Researcher: The target is a hemerythrin-like domain-containing protein from Bacteroidota, possibly a single domain of it.

Target sequence: MVKKVNPKSSRDENLYVFSHEHHHGLIFAVRLRKAHQADAETLKRYIKDFWEDSLDTHFNNEENSFLNYLTDVELKHRFLSEHKQIRDLFKDIDECDDDIVKKSKQFGVLINDHIRFEERILFPWLQENLTSEELKQIGSSLEDTDVCSHTYSPRFWEK

Starting minibinder: MEYTLEELVEEHVEAVREKAKEYEEKGRKIDKDDAFELLLEVQAGNPKLNYLYYKYDYDFLDDLAESAFEKPDEDDEGVSPEEFLEKFEEAV

Predicted starting complex, target first:
């Protein structure tokens, strides 16, 4: 059964930049489900390029923009823990040569699951628990953030 | 900028048709991962359709992609672009 869209549940515009970046992150993550179709050199370059183009800045902006508003202890812990897990696995992939296909698939899973946590739980919590002024402060701090438009080659996910 | 939901959905369906046509031209089937990527790319690559994501939560898009694949055994090969479009258009 497909759930019908309800316009009243829209994303707050002050979080729009993050949600747009999440689209690119989910595309990145789904492509890594096919990491077995690429060699390690290709995967390391793909992951590093996307990290430098988008993920590193994305995580820093989130922490700078709304971490201090996360008064719910469990949400804050999960948010920071998942960022740490992703950063640790990125460094492992970037600096080591073992099991790169397996680690790349794991990286895609971590990114996908984290984005879904933010979109389904964290962002709704922010919208419900922050004032309009606090949300505007988050949004205004992001006005200089660029959207990644980098194309990646070879397209290992296509077969 | 002001768009009705109906206008955004129609634009979304047309963009999805155009992407599915690319698969047809290449003789490719669309598996579950292709469907997720296709739907996300349509919205990320088009400012007007990116507004659709802004207005609606992310779970709807996941539900649409998952509903296109009611048979778990099809994940390795996928479905034809025509079959995908039929399921997608029923879901929206």
């Amino acid at each position: 059964m497909v759930k019908k869209v309800n316009p009243k549940s829209s994303r707050d515009e002050n979080l729009y930049v993050f949600s747009h970046e999440h689209h690119h992150g989910l595309i990145f993550a789904v492509r890594l489900r096919k990491a077995h179709q690429a060699d390690a050199e290709t995967l390391k370059r793909y992951i590093k390029d996307f990290w430098e183009d988008s993920l590193d800045t994305h995580f820093n902006n989130e922490e700078n923009s709304f971490l201090n508003y996360l008064t719910d202890v469990e949400l804050k812990h999960r948010f920071l823990s998942e960022h740490k897990q992703i950063r640790d696995l990125f460094k492992d992939i970037d600096e080591c040569d073992d099991d790169i296909v397996k680690k790349s698939k794991q990286f895609g899973v971590l990114i996908n699951d984290h984005i879904r946590f933010e979109e389904r739980i964290l962002f709704p919590w922010l919208q419900e628990n922050l004032t309009s002024e606090e949300l505007k402060q988050i949004g205004s701090s992001l006005e200089d953030t660029d959207v990644c438009s980098h194309t990646y080659s070879p397209r290992f996910w296509e077969k | 900028m002001e768009y009705t939901l109906e206008e955004l959905v129609e634009e979304h369906v047309e963009a999805v048709r155009e992407k599915a046509k690319e698969y047809e031209e290449k003789g490719r089937k669309i598996d579950k991962d292709d469907a997720f990527e296709l739907l996300l790319e349509v919205q990320a690559g088009n400012p007007k359709l990116n507004y659709l994501y802004y207005k609606y939560d992310y779970d709807f898009l996941d539900d649409l992609a998952e509903s296109a694949f009611e048979k778990p055994d099809e994940d390795d090969e996928g479905v034809s672009p025509e079959e995908f479009l039929e399921k997608f258009e029923e879901a929206v």

Modeller: The structures and every gain or loss in binding are computed predictions, with no measurement to confirm them.

Researcher: What does F60I do to the binder?

Modeller: Predicted binding stays about the same. F60, in the binder's fourth helix, rests against the target's K3, while isoleucine finds no lasting partner. That contact seems to be worth little, and the starting design remains the baseline.

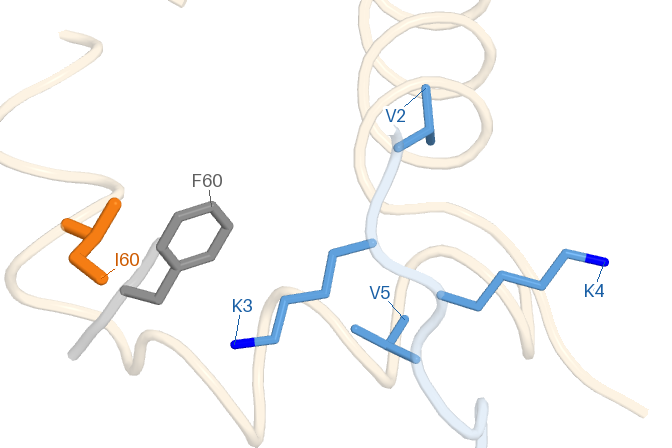
F60I near the target's V2, K3, K4 and V5, with the old side chain gray, the new one orange and target residues blue. Here and below, any dashes link polar atoms that lie close in one sampled model; the description keeps to bonds found in a majority of the models.

Researcher: And E37P, in the second helix?

Modeller: That mutant is far less likely to bind, by the model. E37 lies against the target's V30 and R31, forms a salt bridge with R31 and hydrogen-bonds to W157. With proline, the binder cannot be placed reliably at all. Proline removes the carboxylate and tends to disrupt a helix, and either could be responsible. E37 stays.

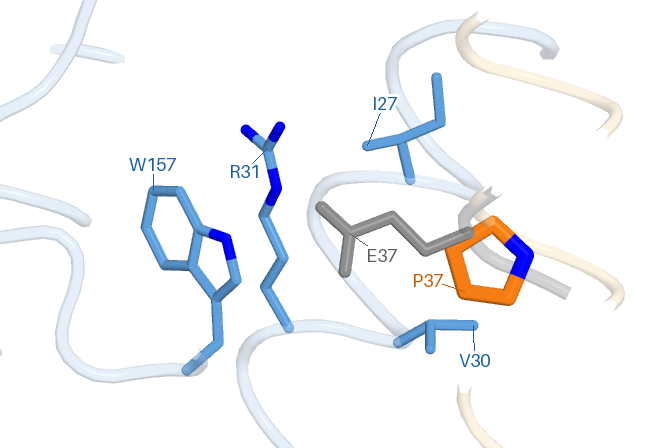
E37P with the target's I27, V30, R31 and W157.

Researcher: What about N50R, in the third helix?

Modeller: It is predicted to bind more tightly. Asparagine hydrogen-bonds to the target's H20, whereas arginine lies against that histidine. In later models it also forms a salt bridge with the target's D146, so its length and positive tip probably both help. This mutant becomes the baseline.

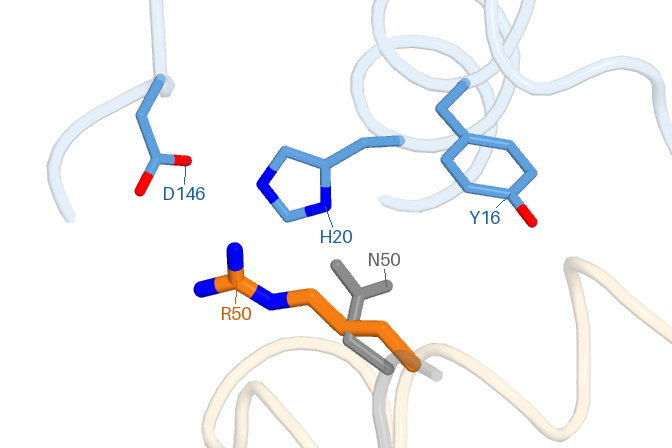
N50R with the target's Y16, H20 and D146.

Researcher: How does A44V/Y54F/Y58V/L61Y compare with that?

Modeller: The combination is expected to be a stronger binder. In the second helix, A44 only grazes the target, while valine fits against its H23, H24 and I27. In the third, F54 keeps the tyrosine's backbone hydrogen bond to the target's R11 and its contact with Y16, and also leans on R11 and E13.

In the fourth helix, V58 gives up the tyrosine's contacts with the target's H23 and L26, including a hydrogen bond to H23, but still meets E119. Y61, like the leucine before it, just brushes H23. Better filling at position 44 is a plausible contributor, but the substitutions come together and none can take the credit. All four enter the baseline.

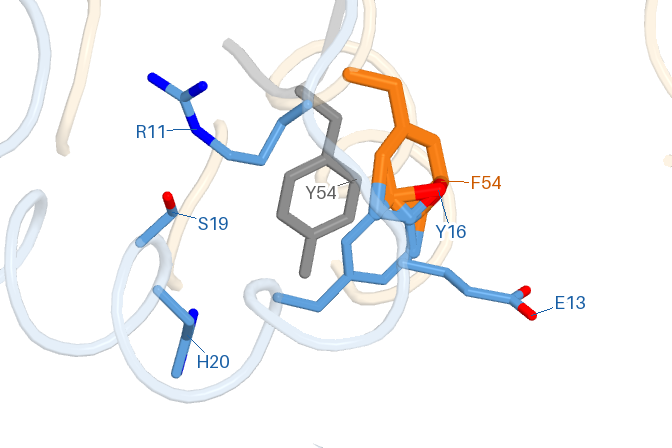
Y54F with the target's R11, E13, Y16, S19 and H20.

Researcher: What happens with R50L?

Modeller: Predicted binding is much weaker. Leucine still touches the target's H20 and adds H23, but it cannot form the salt bridge to D146. The binder also settles differently, and its K26 loses a salt bridge to the target's E158. Since arginine outperforms both asparagine and leucine, the position seems to favor a long, positive side chain. R50 is retained.

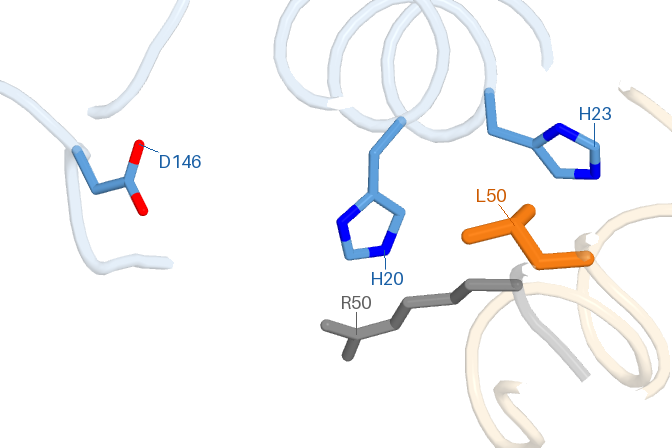
R50L with the target's H20, H23 and D146.

Researcher: And D62W, in the fourth helix?

Modeller: The model makes it less likely to bind. D62 forms salt bridges with the target's R116 and R120. Tryptophan trades them for contact with L26, I115, R116 and E119, and the binder moves on the surface. The added contact apparently does not make up for leaving those arginines without this acidic partner, so D62 stays.

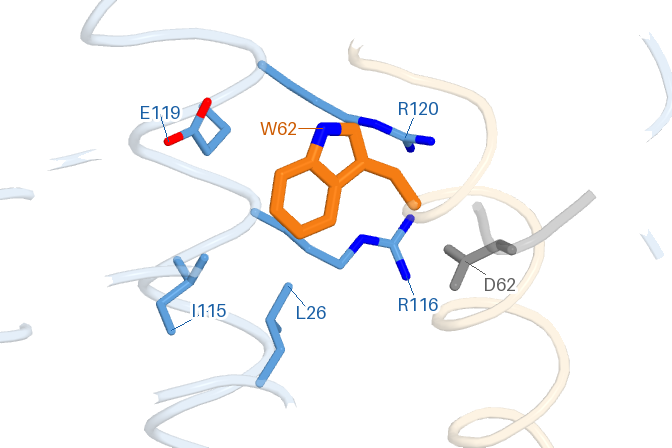
D62W with the target's L26, I115, R116, E119 and R120, the old binder laid onto the new pose.

Researcher: What does V44M do?

Modeller: It is predicted to weaken binding sharply. Methionine keeps the valine's contacts with the target's H23, H24 and I27 and also reaches H20, while the binder's K26 and R28 lose their hold on the target's E158. The local contacts alone don't explain the drop, though a long, flexible side chain may fit poorly where the helices come close. The baseline keeps valine.

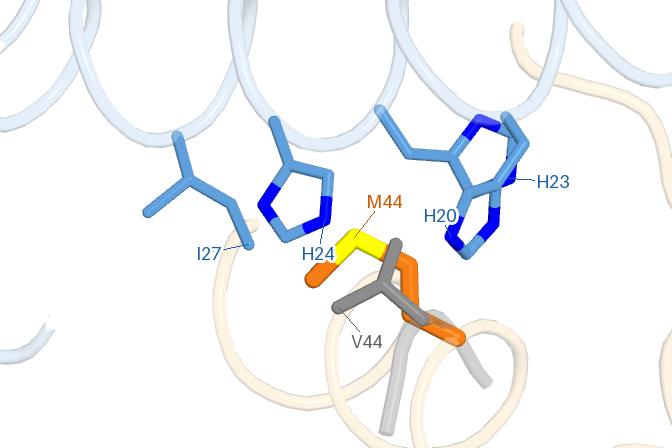
V44M with the target's H20, H23, H24 and I27.

Researcher: How about F54E/K55E/V58Y/A91E?

Modeller: This mutant is expected to be a far weaker binder. E54 leaves the target's R11, E13 and Y16 for S9 and S10, losing the backbone hydrogen bond. K55 skims the target's loop from P7 to S10, whereas E55 only skims K3. Y58 adds contact with the target's L26 and R116. In the fifth helix, E91 loses the alanine's backbone hydrogen bond to the target's V5.

The binder repositions, and its V44 comes away from the target's I27. A loosened grip on the target's N-terminal stretch may be the cause, but no single substitution can be blamed. None is kept.

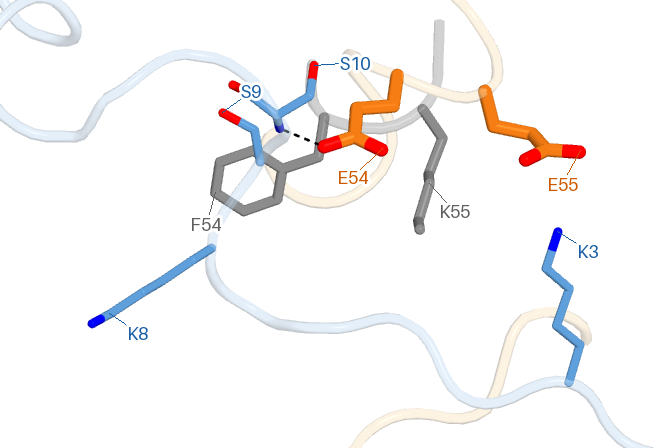
F54E and K55E with the target's K3, K8, S9 and S10, the old binder laid onto the new pose.

Researcher: What about F36W, in the second helix?

Modeller: Binding is predicted to be far weaker. Both rings sit against the target's L26 and V30, so the contacts offer little explanation. The larger indole may simply suit this small hydrophobic patch less well. F36 remains.

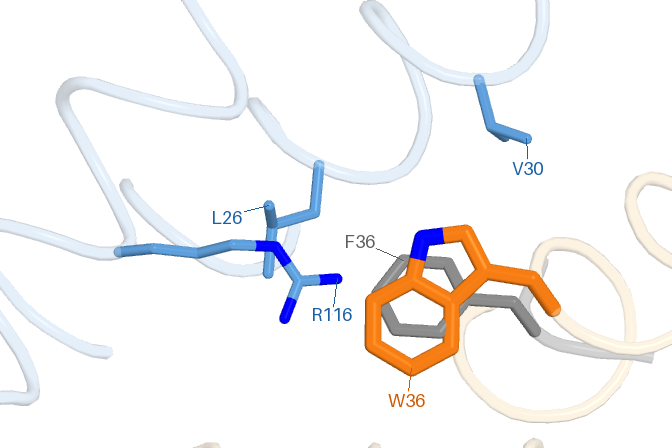
F36W with the target's L26, V30 and R116.

Researcher: And F54Q?

Modeller: The model sees essentially no change in binding. Glutamine keeps the backbone hydrogen bond to the target's R11 and the contact with Y16, but no longer leans on R11 and E13. An aromatic ring therefore seems optional here. With nothing gained, the baseline keeps F54.

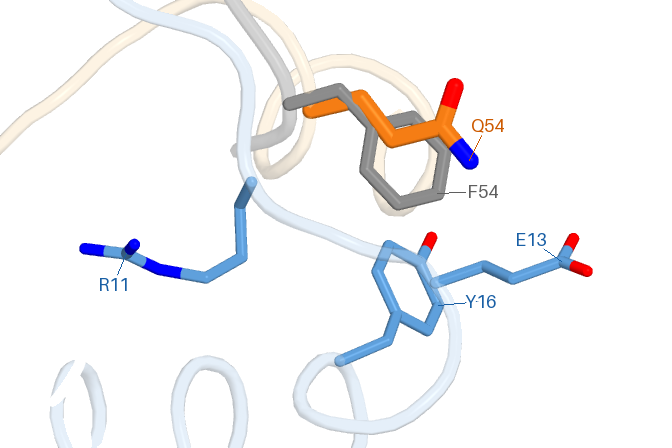
F54Q with the target's R11, E13 and Y16.

Researcher: What does D33L do, near the start of the second helix?

Modeller: It is predicted to bind much more weakly. Aspartate touches the target's V30 and forms a salt bridge with R33. Leucine touches V30, R33 and K34 but offers those basic residues no charge. The binder's placement changes, and its K26 and R28 lose their salt bridges to the target's E158. This positive patch probably needs an acidic partner, and D33 stays.

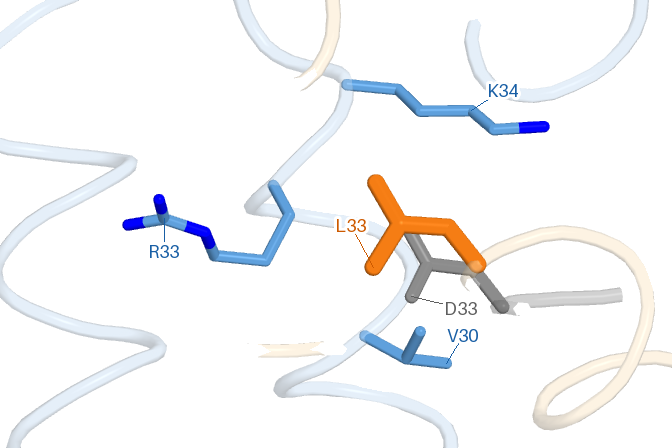
D33L with the target's V30, R33 and K34.

Researcher: How does Y61M fare?

Modeller: It is about as likely to bind as the baseline, by the model. Tyrosine makes only glancing contact with the target's H23, and methionine has no consistent partner, which suggests a peripheral position. Y61 is left in place.

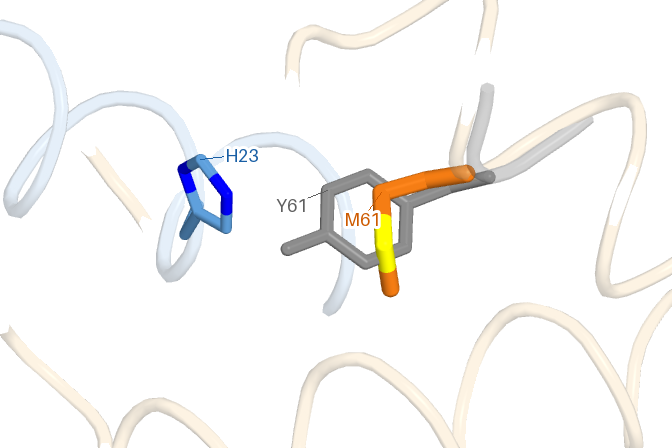
Y61M with the target's H23.

Researcher: And Y53F, in the third helix?

Modeller: Predicted binding hardly changes. Tyrosine hydrogen-bonds to the target's H20 and rests against H20 and H23. Phenylalanine loses that bond and lies against S19, H23 and L26 instead, while the binder's F54 lets go of the target's R11. The hydroxyl seems dispensable, perhaps because the ring finds other contacts. The baseline keeps Y53.

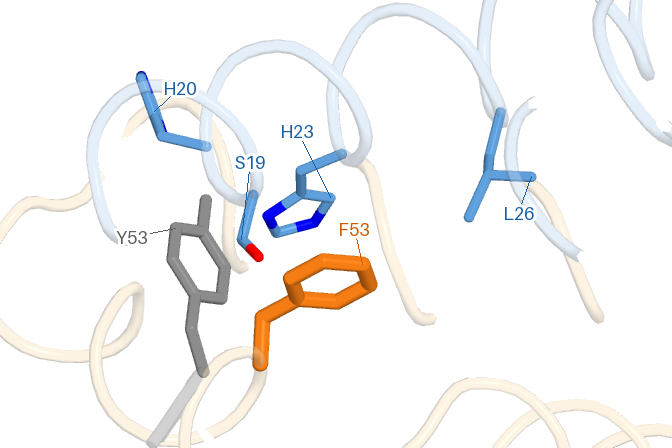
Y53F with the target's S19, H20, H23 and L26.

Researcher: What does F60I do on the present baseline?

Modeller: Here it is predicted to strengthen binding. F60 now lies against the target's V5 and N6, and isoleucine only just reaches N6. Elsewhere, the binder's D59 gains a salt bridge to the target's R116 and its D33 gains contact with K34. However, the binder's D34 and D62 lose salt bridges to the target's K34 and R120, respectively.

These exchanges don't clearly explain the gain. The same substitution is neutral in the starting design, so its effect seems to depend on the surrounding sequence. I60 joins the baseline.

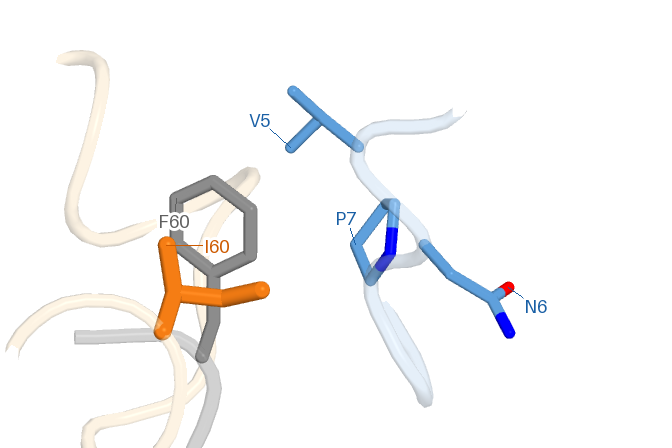
F60I with the target's V5, N6 and P7.

Researcher: What about F36I?

Modeller: That is expected to be a much weaker binder. Phenylalanine spans the target's L26 and V30, but isoleucine reaches only V30. The binder's R50 and Y53 also lose contact with the target's Y16. Taken with the tryptophan result, this suggests the site is particular about size and shape. F36 is kept.

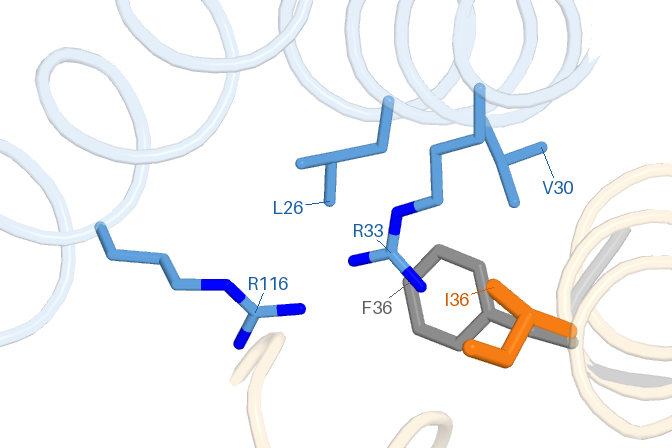
F36I with the target's L26, V30, R33 and R116.

Researcher: And V44I/Y53N/F54Q/V92R?

Modeller: By the model, it is far less likely to bind. I44 keeps the target's histidines but loses I27. N53 merely brushes the target's H23, where tyrosine covers Y16, H20 and H23 and hydrogen-bonds to H20. Q54 retains only the target's Y16, and at the binder's C-terminus R92 loses the valine's backbone hydrogen bond to the target's V2.

The binder sits differently, and its E37 parts from the target's V30 and W157. F54Q alone is neutral on an earlier baseline, which points toward the other substitutions or their combination without singling one out. None is carried forward.

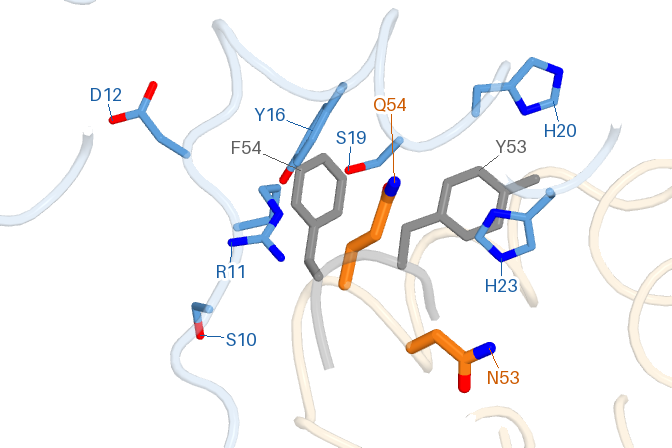
F54Q and Y53N with the target's S10, R11, D12, Y16, S19, H20 and H23.

Researcher: Which design comes out best overall?

Modeller: The one carrying A44V/N50R/Y54F/Y58V/F60I/L61Y. It is predicted to bind much more tightly than the starting design, and its interface is modelled with confidence.

Final sequence: MEYTLEELVEEHVEAVREKAKEYEEKGRKIDKDDAFELLLEVQVGNPKLRYLYFKYDVDIYDDLAESAFEKPDEDDEGVSPEEFLEKFEEAV

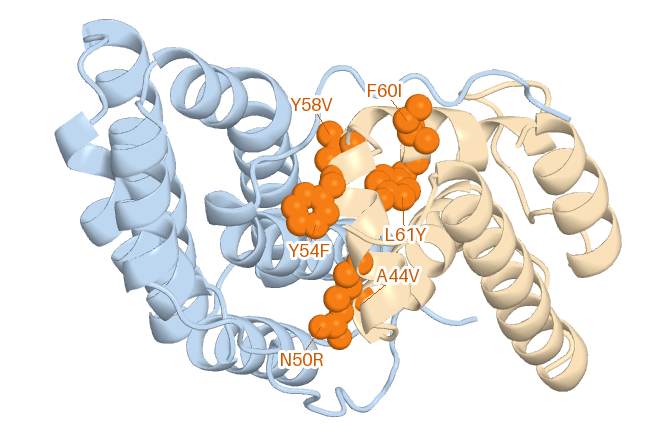
The whole final complex, with the target pale blue, the binder pale orange and the side chains that differ from the start as orange spheres.

Researcher: What does this target want from a binder?

Modeller: The predictions favor well-fitted nonpolar side chains along the target helix running from Y16 to V30. The binder's F36 covers the target's L26 and V30, and its compact V44 sits among H20, H23, H24 and I27. The binder's L40 lies between those two, though it is never varied. At position 53, tyrosine and phenylalanine serve about equally.

Around that core, the predictions favor complementary charges. The binder's D33, E37 and D62 pair with the target's R33, R31 and R116, respectively, and its R50 reaches the target's D146. Binder positions 54 and 61 tolerate some change, and position 60 does better with isoleucine than phenylalanine only in the later background.

The changes to avoid, by these predictions, are hydrophobic replacements for the binder's D33, R50 or D62, proline at 37, methionine at 44, and tryptophan or isoleucine at 36. Touching more of the target does not by itself improve predicted binding, especially when it costs a salt bridge.